# A minibinder on the strands of a cupin domain

A tryptophan marks the binding site of this target, a cupin domain-containing protein from Ensifer adhaerens, of which the sequence shown may be one domain. Around it lie β-strands offering hydrophobic side chains and backbone hydrogen bonds to a 94-residue minibinder. All structures and binding effects described here are computed, not measured.

Target sequence: MEMIRLQGREAGPADNLWLGVSTIEPGGGTTLDASASEKFYVVLTGEVIVSNGSEEVALHRWDSCRFAPGESRALRNGSSEAAMILLAMPLSPSPAAPPKT

Starting binder: HIQVHRFDDNPEEDIKFIEFILKMLKAAAKKSGDKELKEAVKKIEKLLKQAKKTKDKKEKRRIIKMIMEIIVKAMKNMVLKAKLAKKKYNVSWH

In silico complex, binder last:
């Protein structure tokens, strides 16, 4: 699973958010993890299963979701085709959030 | 609870989401000078204006779907150009 940043940071100036696109191969995804950052995901192509550790929700093309700061998050592609997602996250961590190392 | 938005359930919420994405695409187009992205932004702005004016929900949904197709194509093109420039960022921030 690989992300390409499209806006913000190394991809140029942005005021509040950065944007990235990730391609998730069949059977690919993330571990279950939490961060201080609010996170938005949009399914651009394919489908993605999102989880907070307690529930799973299948997202189809153009569906989107939000994870609150500190909420656990996992993504997986349970389909046989590659999925693409748009990510939008704050440039700055939450004022209360420690930096990730 | 995972906060989920189902596309096509509520056109007014789809429009709000499109406005959010459009703001970021406009900033990208201005900074990069990318002509294809600038054209995509112009098309989205025109269609979004039409979607806001249209009172018929079927027609509004049709226009919103057209906008989403343009957004997806623009994002794919941006990814392709980033890959050709070998700009990768491997992170676990998903």
């Amino acid at each position: 699973m690989e992300m390409i940043r499209l806006q913000g940071r190394e991809a140029g100036p942005a005021d509040n958010l950065w944007l990235g696109v990730s391609t998730i191969e069949p059977g690919g995804g993330t571990t279950l993890d939490a961060s201080a950052s609010e996170k938005f995901y949009v399914v651009l192509t394919g489908e993605v299963i999102v989880s907070n550790g307690s529930e799973e929700v299948a997202l189809h093309r153009w569906d989107s979701c939000r994870f609150a700061p500190g909420e656990s998050r996992a993504l997986r592609n349970g389909s046989s085709e590659a999925a693409m997602i748009l990510l939008a996250m704050p440039l700055s961590p939450s004022p209360a959030a420690p930096p990730k190392t | 609870h995972i906060q989920v938005h189902r596309f096509d359930d509520n056109p007014e919420e789809d429009i709000k989401f499109i406005e959010f994405i459009l703001k970021m695409l406009k900033a990208a187009a201005k900074k990069s000078g990318d002509k294809e992205l600038k054209e995509a932004v112009k098309k989205i702005e025109k269609l979004l204006k039409q979607a806001k004016k249209t009172k018929d929900k079927k027609e509004k949904r049709r226009i919103i779907k057209m906008i989403m197709e343009i957004i997806v194509k623009a994002m794919k093109n941006m990814v392709l150009k980033a890959k050709l420039a070998k700009k990768k960022y491997n992170v676990s921030w998903h």

The binder's short N-terminal strand pairs with target Ser64 and Arg66. Its first helix lies over target Leu17, Leu19 and Val42, and its third crosses target Trp62, Leu44 and Met84. Each mutant is built on the current lead, initially the starting binder, and compared with it.

## The helices and flanking loops

The first change is A27K, and the predicted verdict is neutral for binding. Neither alanine nor lysine at this position in the binder's first helix keeps a lasting contact with the target, so the new charge appears to find no partner. The lead stays.

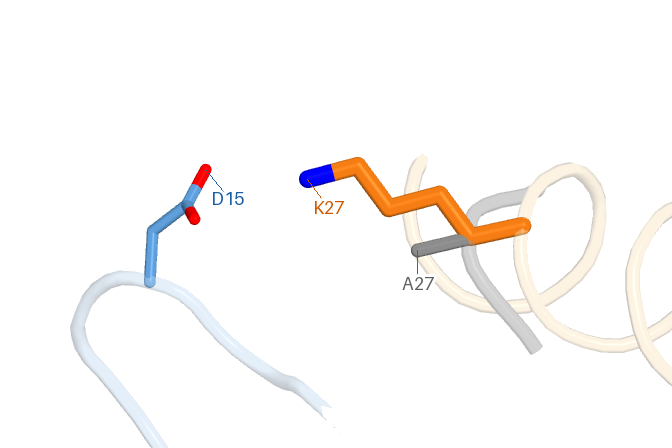
A27K beside target Asp15, with the old side chain gray, the new one orange and target residues blue, as in all close-ups. Here and below, any dashes link polar atoms that lie close in one sampled model; the text follows the consensus of the predictions, so the two can differ.

Against the target, F7M+F17L+E69R is predicted to perform worse than the current lead. Binder Met7, just past the strand, retains the contact with target Trp62 and the backbone hydrogen bond to target Asp63. Binder Leu17 keeps target Val42 and adds Trp62, but binder Arg69 and Lys65 lose touch with that tryptophan. Poorer enclosure of its ring may be the cost, though no single mutation can be blamed.

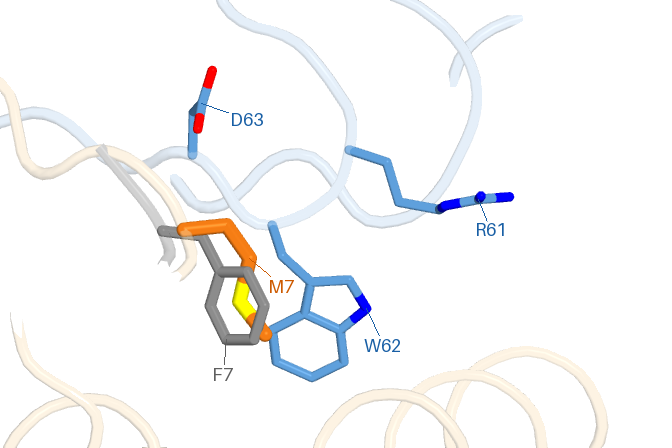
F7M with target Arg61, Trp62 and Asp63.

In the Y89P mutant, predicted recognition of the target is improved over the current lead. Tyr89, in the binder's C-terminal loop, rests against target Glu10, whereas proline has no lasting partner. The contacts do not explain the gain, although proline may usefully restrain the loop. This mutant becomes the lead.

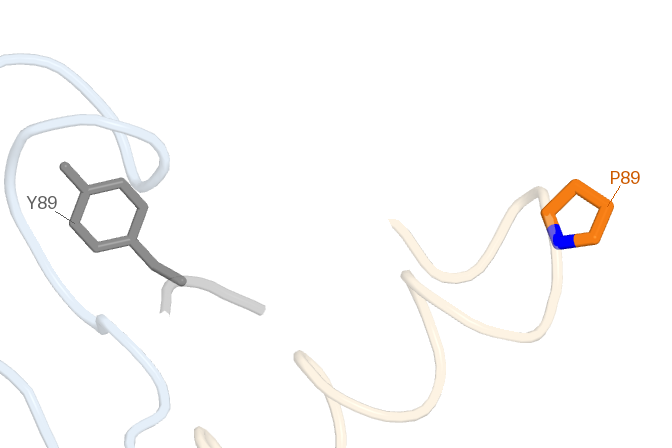
Y89P, with the old binder laid onto the new pose and no target residue close enough to draw.

For A28L+K65H+M75Q, the computed verdict is strongly destabilizing for binding. Binder Leu28 grazes target Leu6 where alanine grazed Gln7, and binder His65 only brushes target Trp62. Binder Met75 touches target Leu44 and Leu86, but glutamine keeps only Leu44, and nearby binder Val72 and Lys76 also lose contacts. A polar amide on this hydrophobic patch plausibly unsettles the third helix, though the other mutations may contribute.

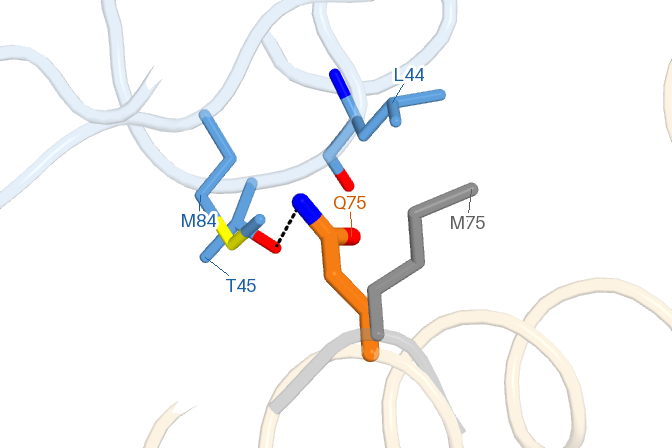
M75Q with target Leu44, Thr45 and Met84, the old binder laid onto the new pose.

## The N-terminal segment and first helix

The I2H+F7H+K31W mutant is predicted to perform far worse than the current lead. No reliable binding geometry emerges, so only the old contacts can be read. Binder Ile2 nestles among target residues including Val50 and Phe67, binder Phe7 lies against target Trp62, and binder Lys31 skims target Pro13. The more polar histidines may serve poorly as hydrophobic anchors at the two ends of the strand.

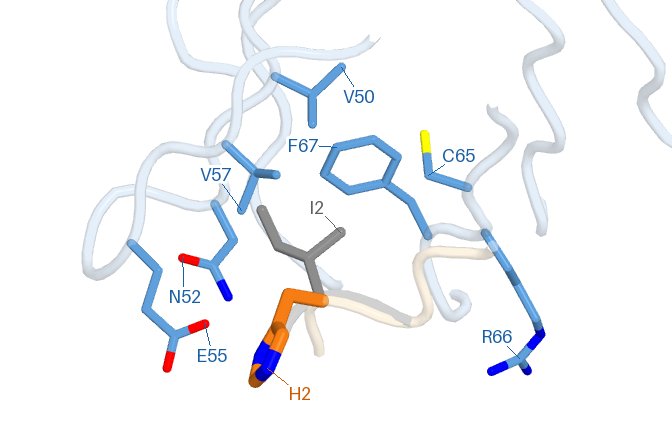
I2H with target Val50, Asn52, Glu55, Val57 and Phe67.

With R6K+F7W+I21Q, predicted recognition is far poorer than in the current lead, and the complex is again uncertain. Binder Arg6 ordinarily forms a salt bridge with target Asp63 and a hydrogen bond to the backbone of target Ala58, an arrangement that lysine may struggle to copy. Tryptophan also adds bulk beside target Trp62, while glutamine replaces binder Ile21 at the edge of target Leu86. Their effects cannot be separated.

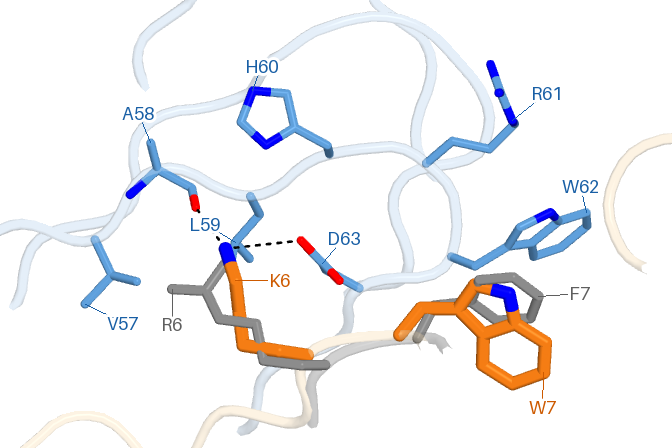
R6K+F7W with target Ala58, Leu59, Trp62 and Asp63.

K31W alone is computed to be neutral for binding. The new ring on the binder's first helix covers target Gly12 and Pro13, where lysine made only glancing contact, yet the lead stays. This suggests that the histidines account for the loss in I2H+F7H+K31W.

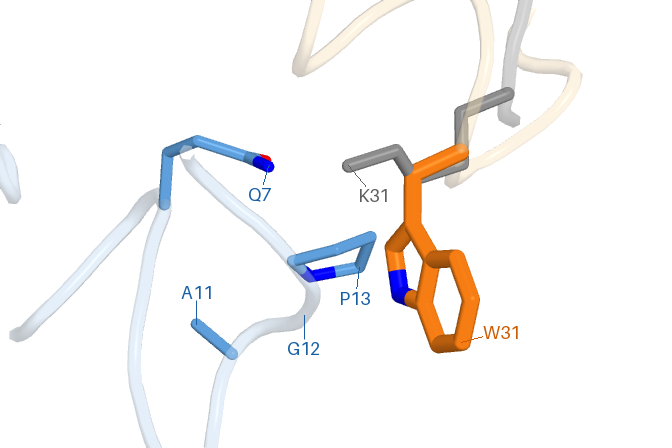
K31W with target Gln7, Ala11, Gly12 and Pro13.

## The helices and the arginine loop

Against the target, K31Y+I64L+M78R is predicted to outperform the current lead. Binder Tyr31 settles against target Pro13, while position 64 in the third helix stays clear of the target with either residue. Binder Arg78 preserves methionine's contact with target Leu6 and adds a hydrogen bond to its backbone. Arginine's long chain and polar tip suit that double role, but the credit belongs to the set, which is carried forward.

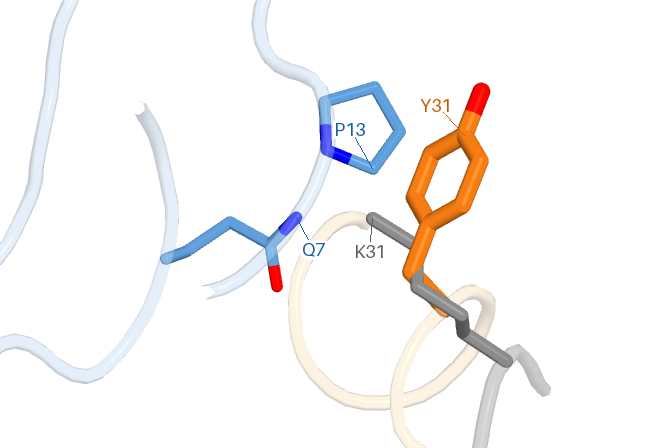
K31Y with target Gln7 and Pro13.

In R6Y+V72M+K76W, modelled recognition is far poorer than in the current lead. Binder Tyr6 touches target Asp63 but provides neither the salt bridge nor the hydrogen bond to target Ala58. On the third helix, Met72 extends from target Leu44 to Thr45 and Met84, and Trp76 keeps lysine's contact with Met84. The broader packing may fail to repay the lost polar bonds, or may itself crowd the interface.

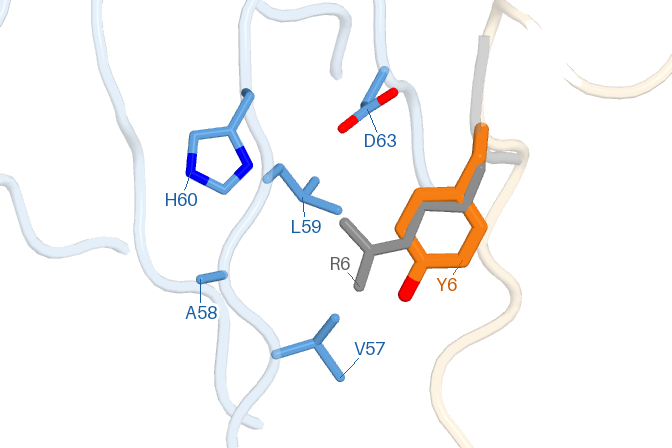
R6Y with target Ala58, Leu59, His60 and Asp63.

For K65R, the predicted verdict is neutral. Lysine and arginine at this third-helix position both lie against target Trp62, consistent with either long, cationic side chain suiting an aromatic ring. Lysine is retained.

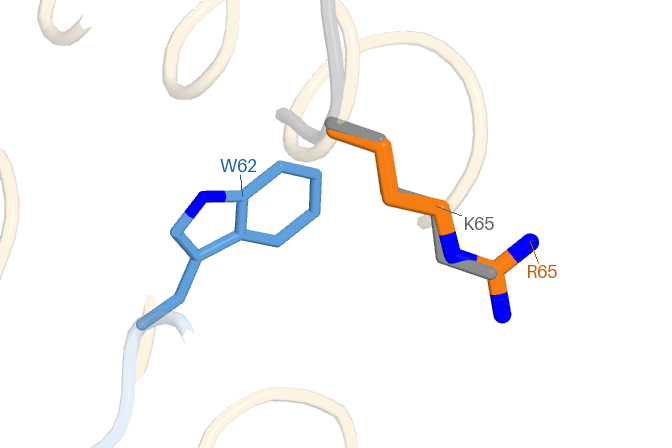
K65R with target Trp62.

## The strand pairing and the rim

The H5S mutant is expected to bind less well than the current lead. The backbone hydrogen bond between the binder's strand and target Ser64 survives, so the contacts leave the decline unexplained. Histidine may support the strand's shape in a way serine cannot.

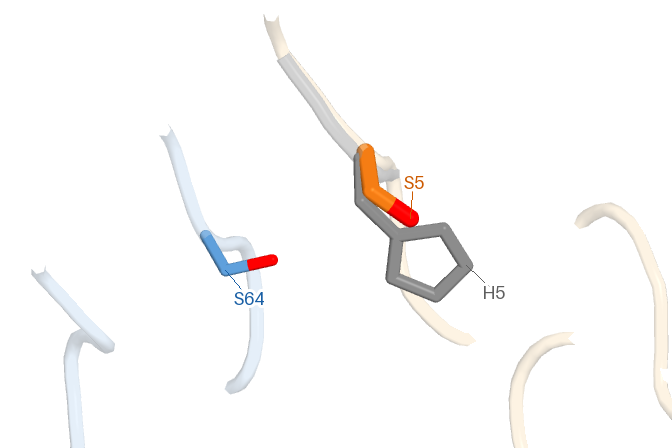
H5S with target Ser64.

In Y31H, predicted recognition matches the current lead. Binder His31 keeps target Pro13 and adds a hydrogen bond to target Asp15. At the rim of the site, such a bond may do little more than replace one to water. Tyrosine stays.

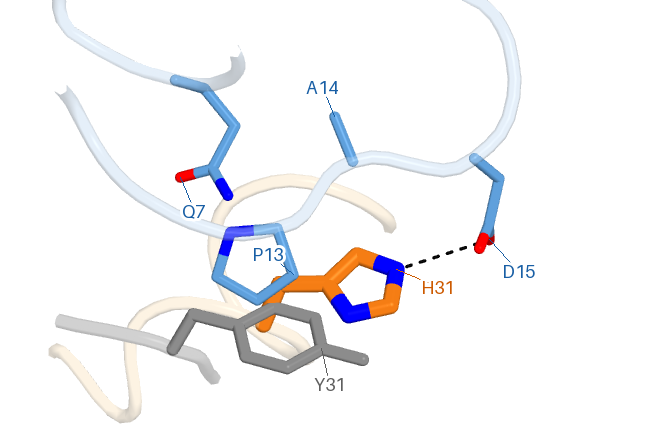
Y31H with target Gln7, Pro13, Ala14 and Asp15.

The combination R6N+K65R+W93F is computed to be destabilizing for binding. Binder Asn6 hydrogen-bonds to target Asp63 but lacks arginine's charge and its link to target Ala58. Binder Arg65 remains on target Trp62, while Phe93 in the binder's tail gives up tryptophan's contact with target Met3. Since K65R alone is neutral, suspicion falls on the other two mutations.

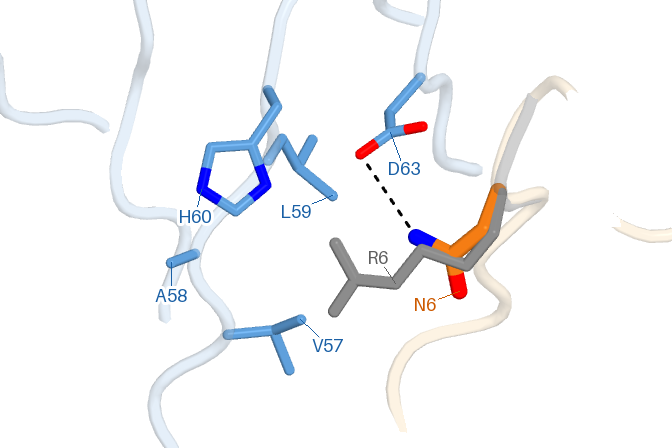
R6N with target Ala58, Leu59, His60 and Asp63.

Against the target, I2Q+A27H+M75W is predicted to perform on par with the current lead. Binder Gln2 keeps target Asn52 and Phe67 but loses Val50, Ser51 and the backbone bond to Glu55. Binder His27 gains a hydrogen bond to target Gln7, and binder Trp75 holds target Leu6 and Leu44 while trading Val21 for Leu86. Gains and losses may cancel, and none of these mutations is kept.

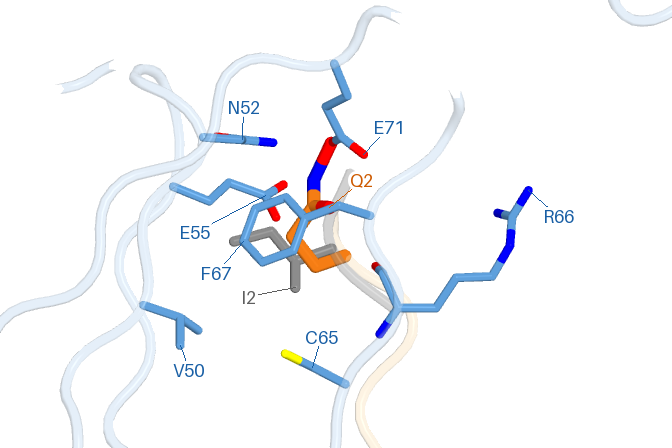
I2Q with target Val50, Asn52, Glu55 and Phe67.

With Q3V+Y31F+M68S, predicted recognition falls far below that of the current lead, and the binder cannot be placed reliably. In the lead, binder Gln3 hydrogen-bonds to target Arg66 in addition to their backbone pairing, and binder Met68 leans on target Trp62. Valine has no polar side chain, and serine offers little packing surface. Either could matter more than the hydroxyl lost at position 31, which accepts varied rings.

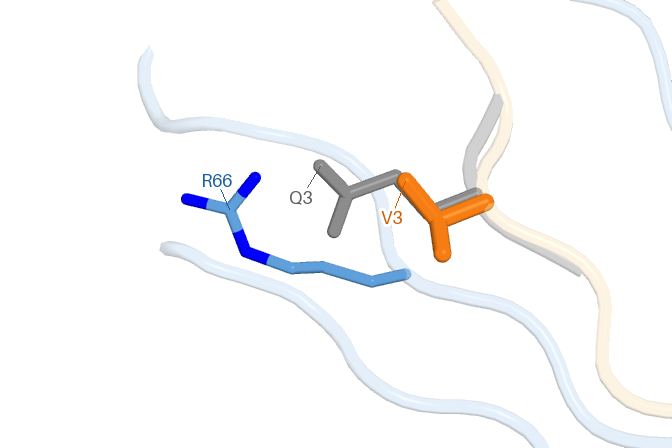
Q3V with target Arg66.

## The first helix and the termini

For A27S+A28L, the predicted verdict is stabilizing for binding. Where alanine merely brushed target Gln7, binder Ser27 hydrogen-bonds to both Gln7 and target Asp15. Binder Leu28 keeps alanine's contact with Gln7 using a larger side chain. A small hydroxyl seems well matched to this polar spot, though neither mutation is tested alone. The pair joins the lead, which also suggests that leucine was not the main problem in A28L+K65H+M75Q.

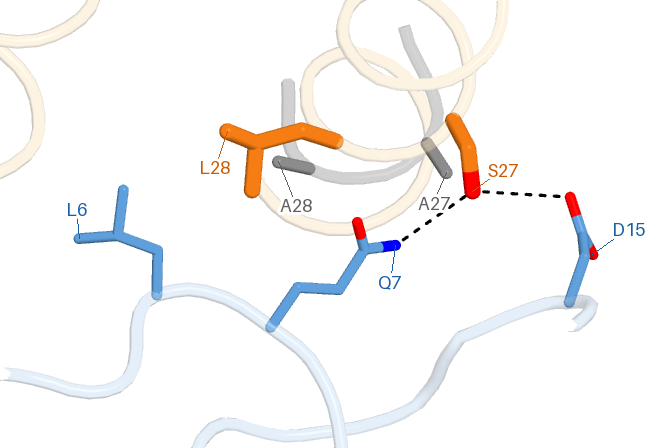
A27S+A28L with target Leu6, Gln7 and Asp15.

The H1N+W93Y mutant is predicted to perform about as well as the current lead. Binder Asn1, like histidine, only skims target Asn52, Glu55 and Glu71. Binder Trp93 touches a broad patch including target Met3, Trp18 and Leu87, whereas tyrosine holds no lasting contact. Losing that patch without a clear penalty suggests that it contributes little. The lead stays.

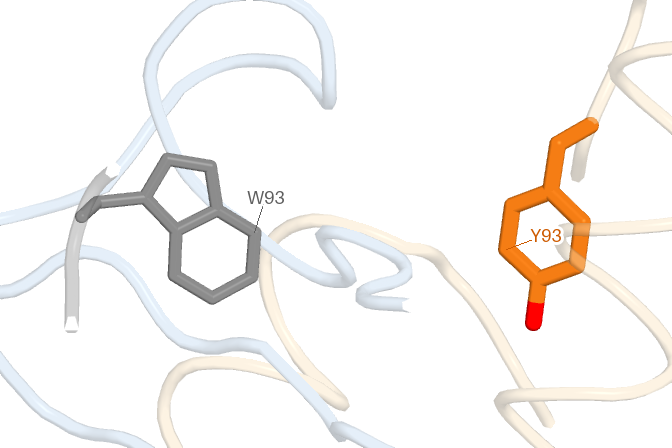
W93Y, with the old binder laid onto the new pose and no target residue close enough to draw.

## The whole interface

The best design carries A27S+A28L+K31Y+I64L+M78R+Y89P. It is predicted to bind far better than the starting binder, and its interface is modelled with confidence.

Final binder: HIQVHRFDDNPEEDIKFIEFILKMLKSLAKYSGDKELKEAVKKIEKLLKQAKKTKDKKEKRRILKMIMEIIVKAMKNRVLKAKLAKKKPNVSWH

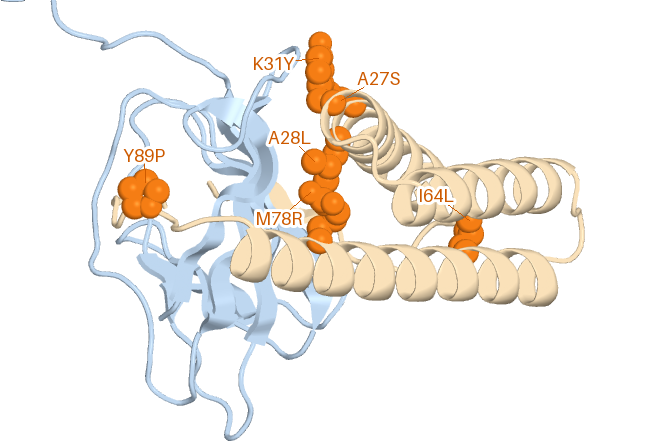
The final complex, with the target pale blue, the binder pale orange and side chains that differ from the start as orange spheres.

The predictions favor an intact N-terminal segment on the binder: Gln3 bonding to target Arg66, His5 pairing with Ser64, Arg6 linking Asp63 and Ala58, and Phe7 against Trp62. Every mutant altering these binder positions fares worse, although only H5S does so in isolation. Binder Ile2 suits the patch around target Val50 and Phe67, but glutamine is tolerated in combination.

On the helices, they favor long side chains around target Trp62, with lysine or arginine at binder position 65 and methionine at 68, and hydrophobic residues at 72 and 75 over target Leu44. The improved designs add Ser27 and Leu28 by target Gln7, Tyr31 on target Pro13, Arg78 along target Leu6 and Pro89 in the C-terminal loop. In the final model, binder Tyr31 also bonds to target Asp15, while Arg78 keeps its packing but no longer shows the backbone bond.

The changes to avoid, judging mostly from combined mutants, are those that remove the salt bridge to target Asp63, disturb the packing around Trp62 or put a polar amide over Leu44. Extra contacts at the rim or tail are not enough on their own to improve predicted binding.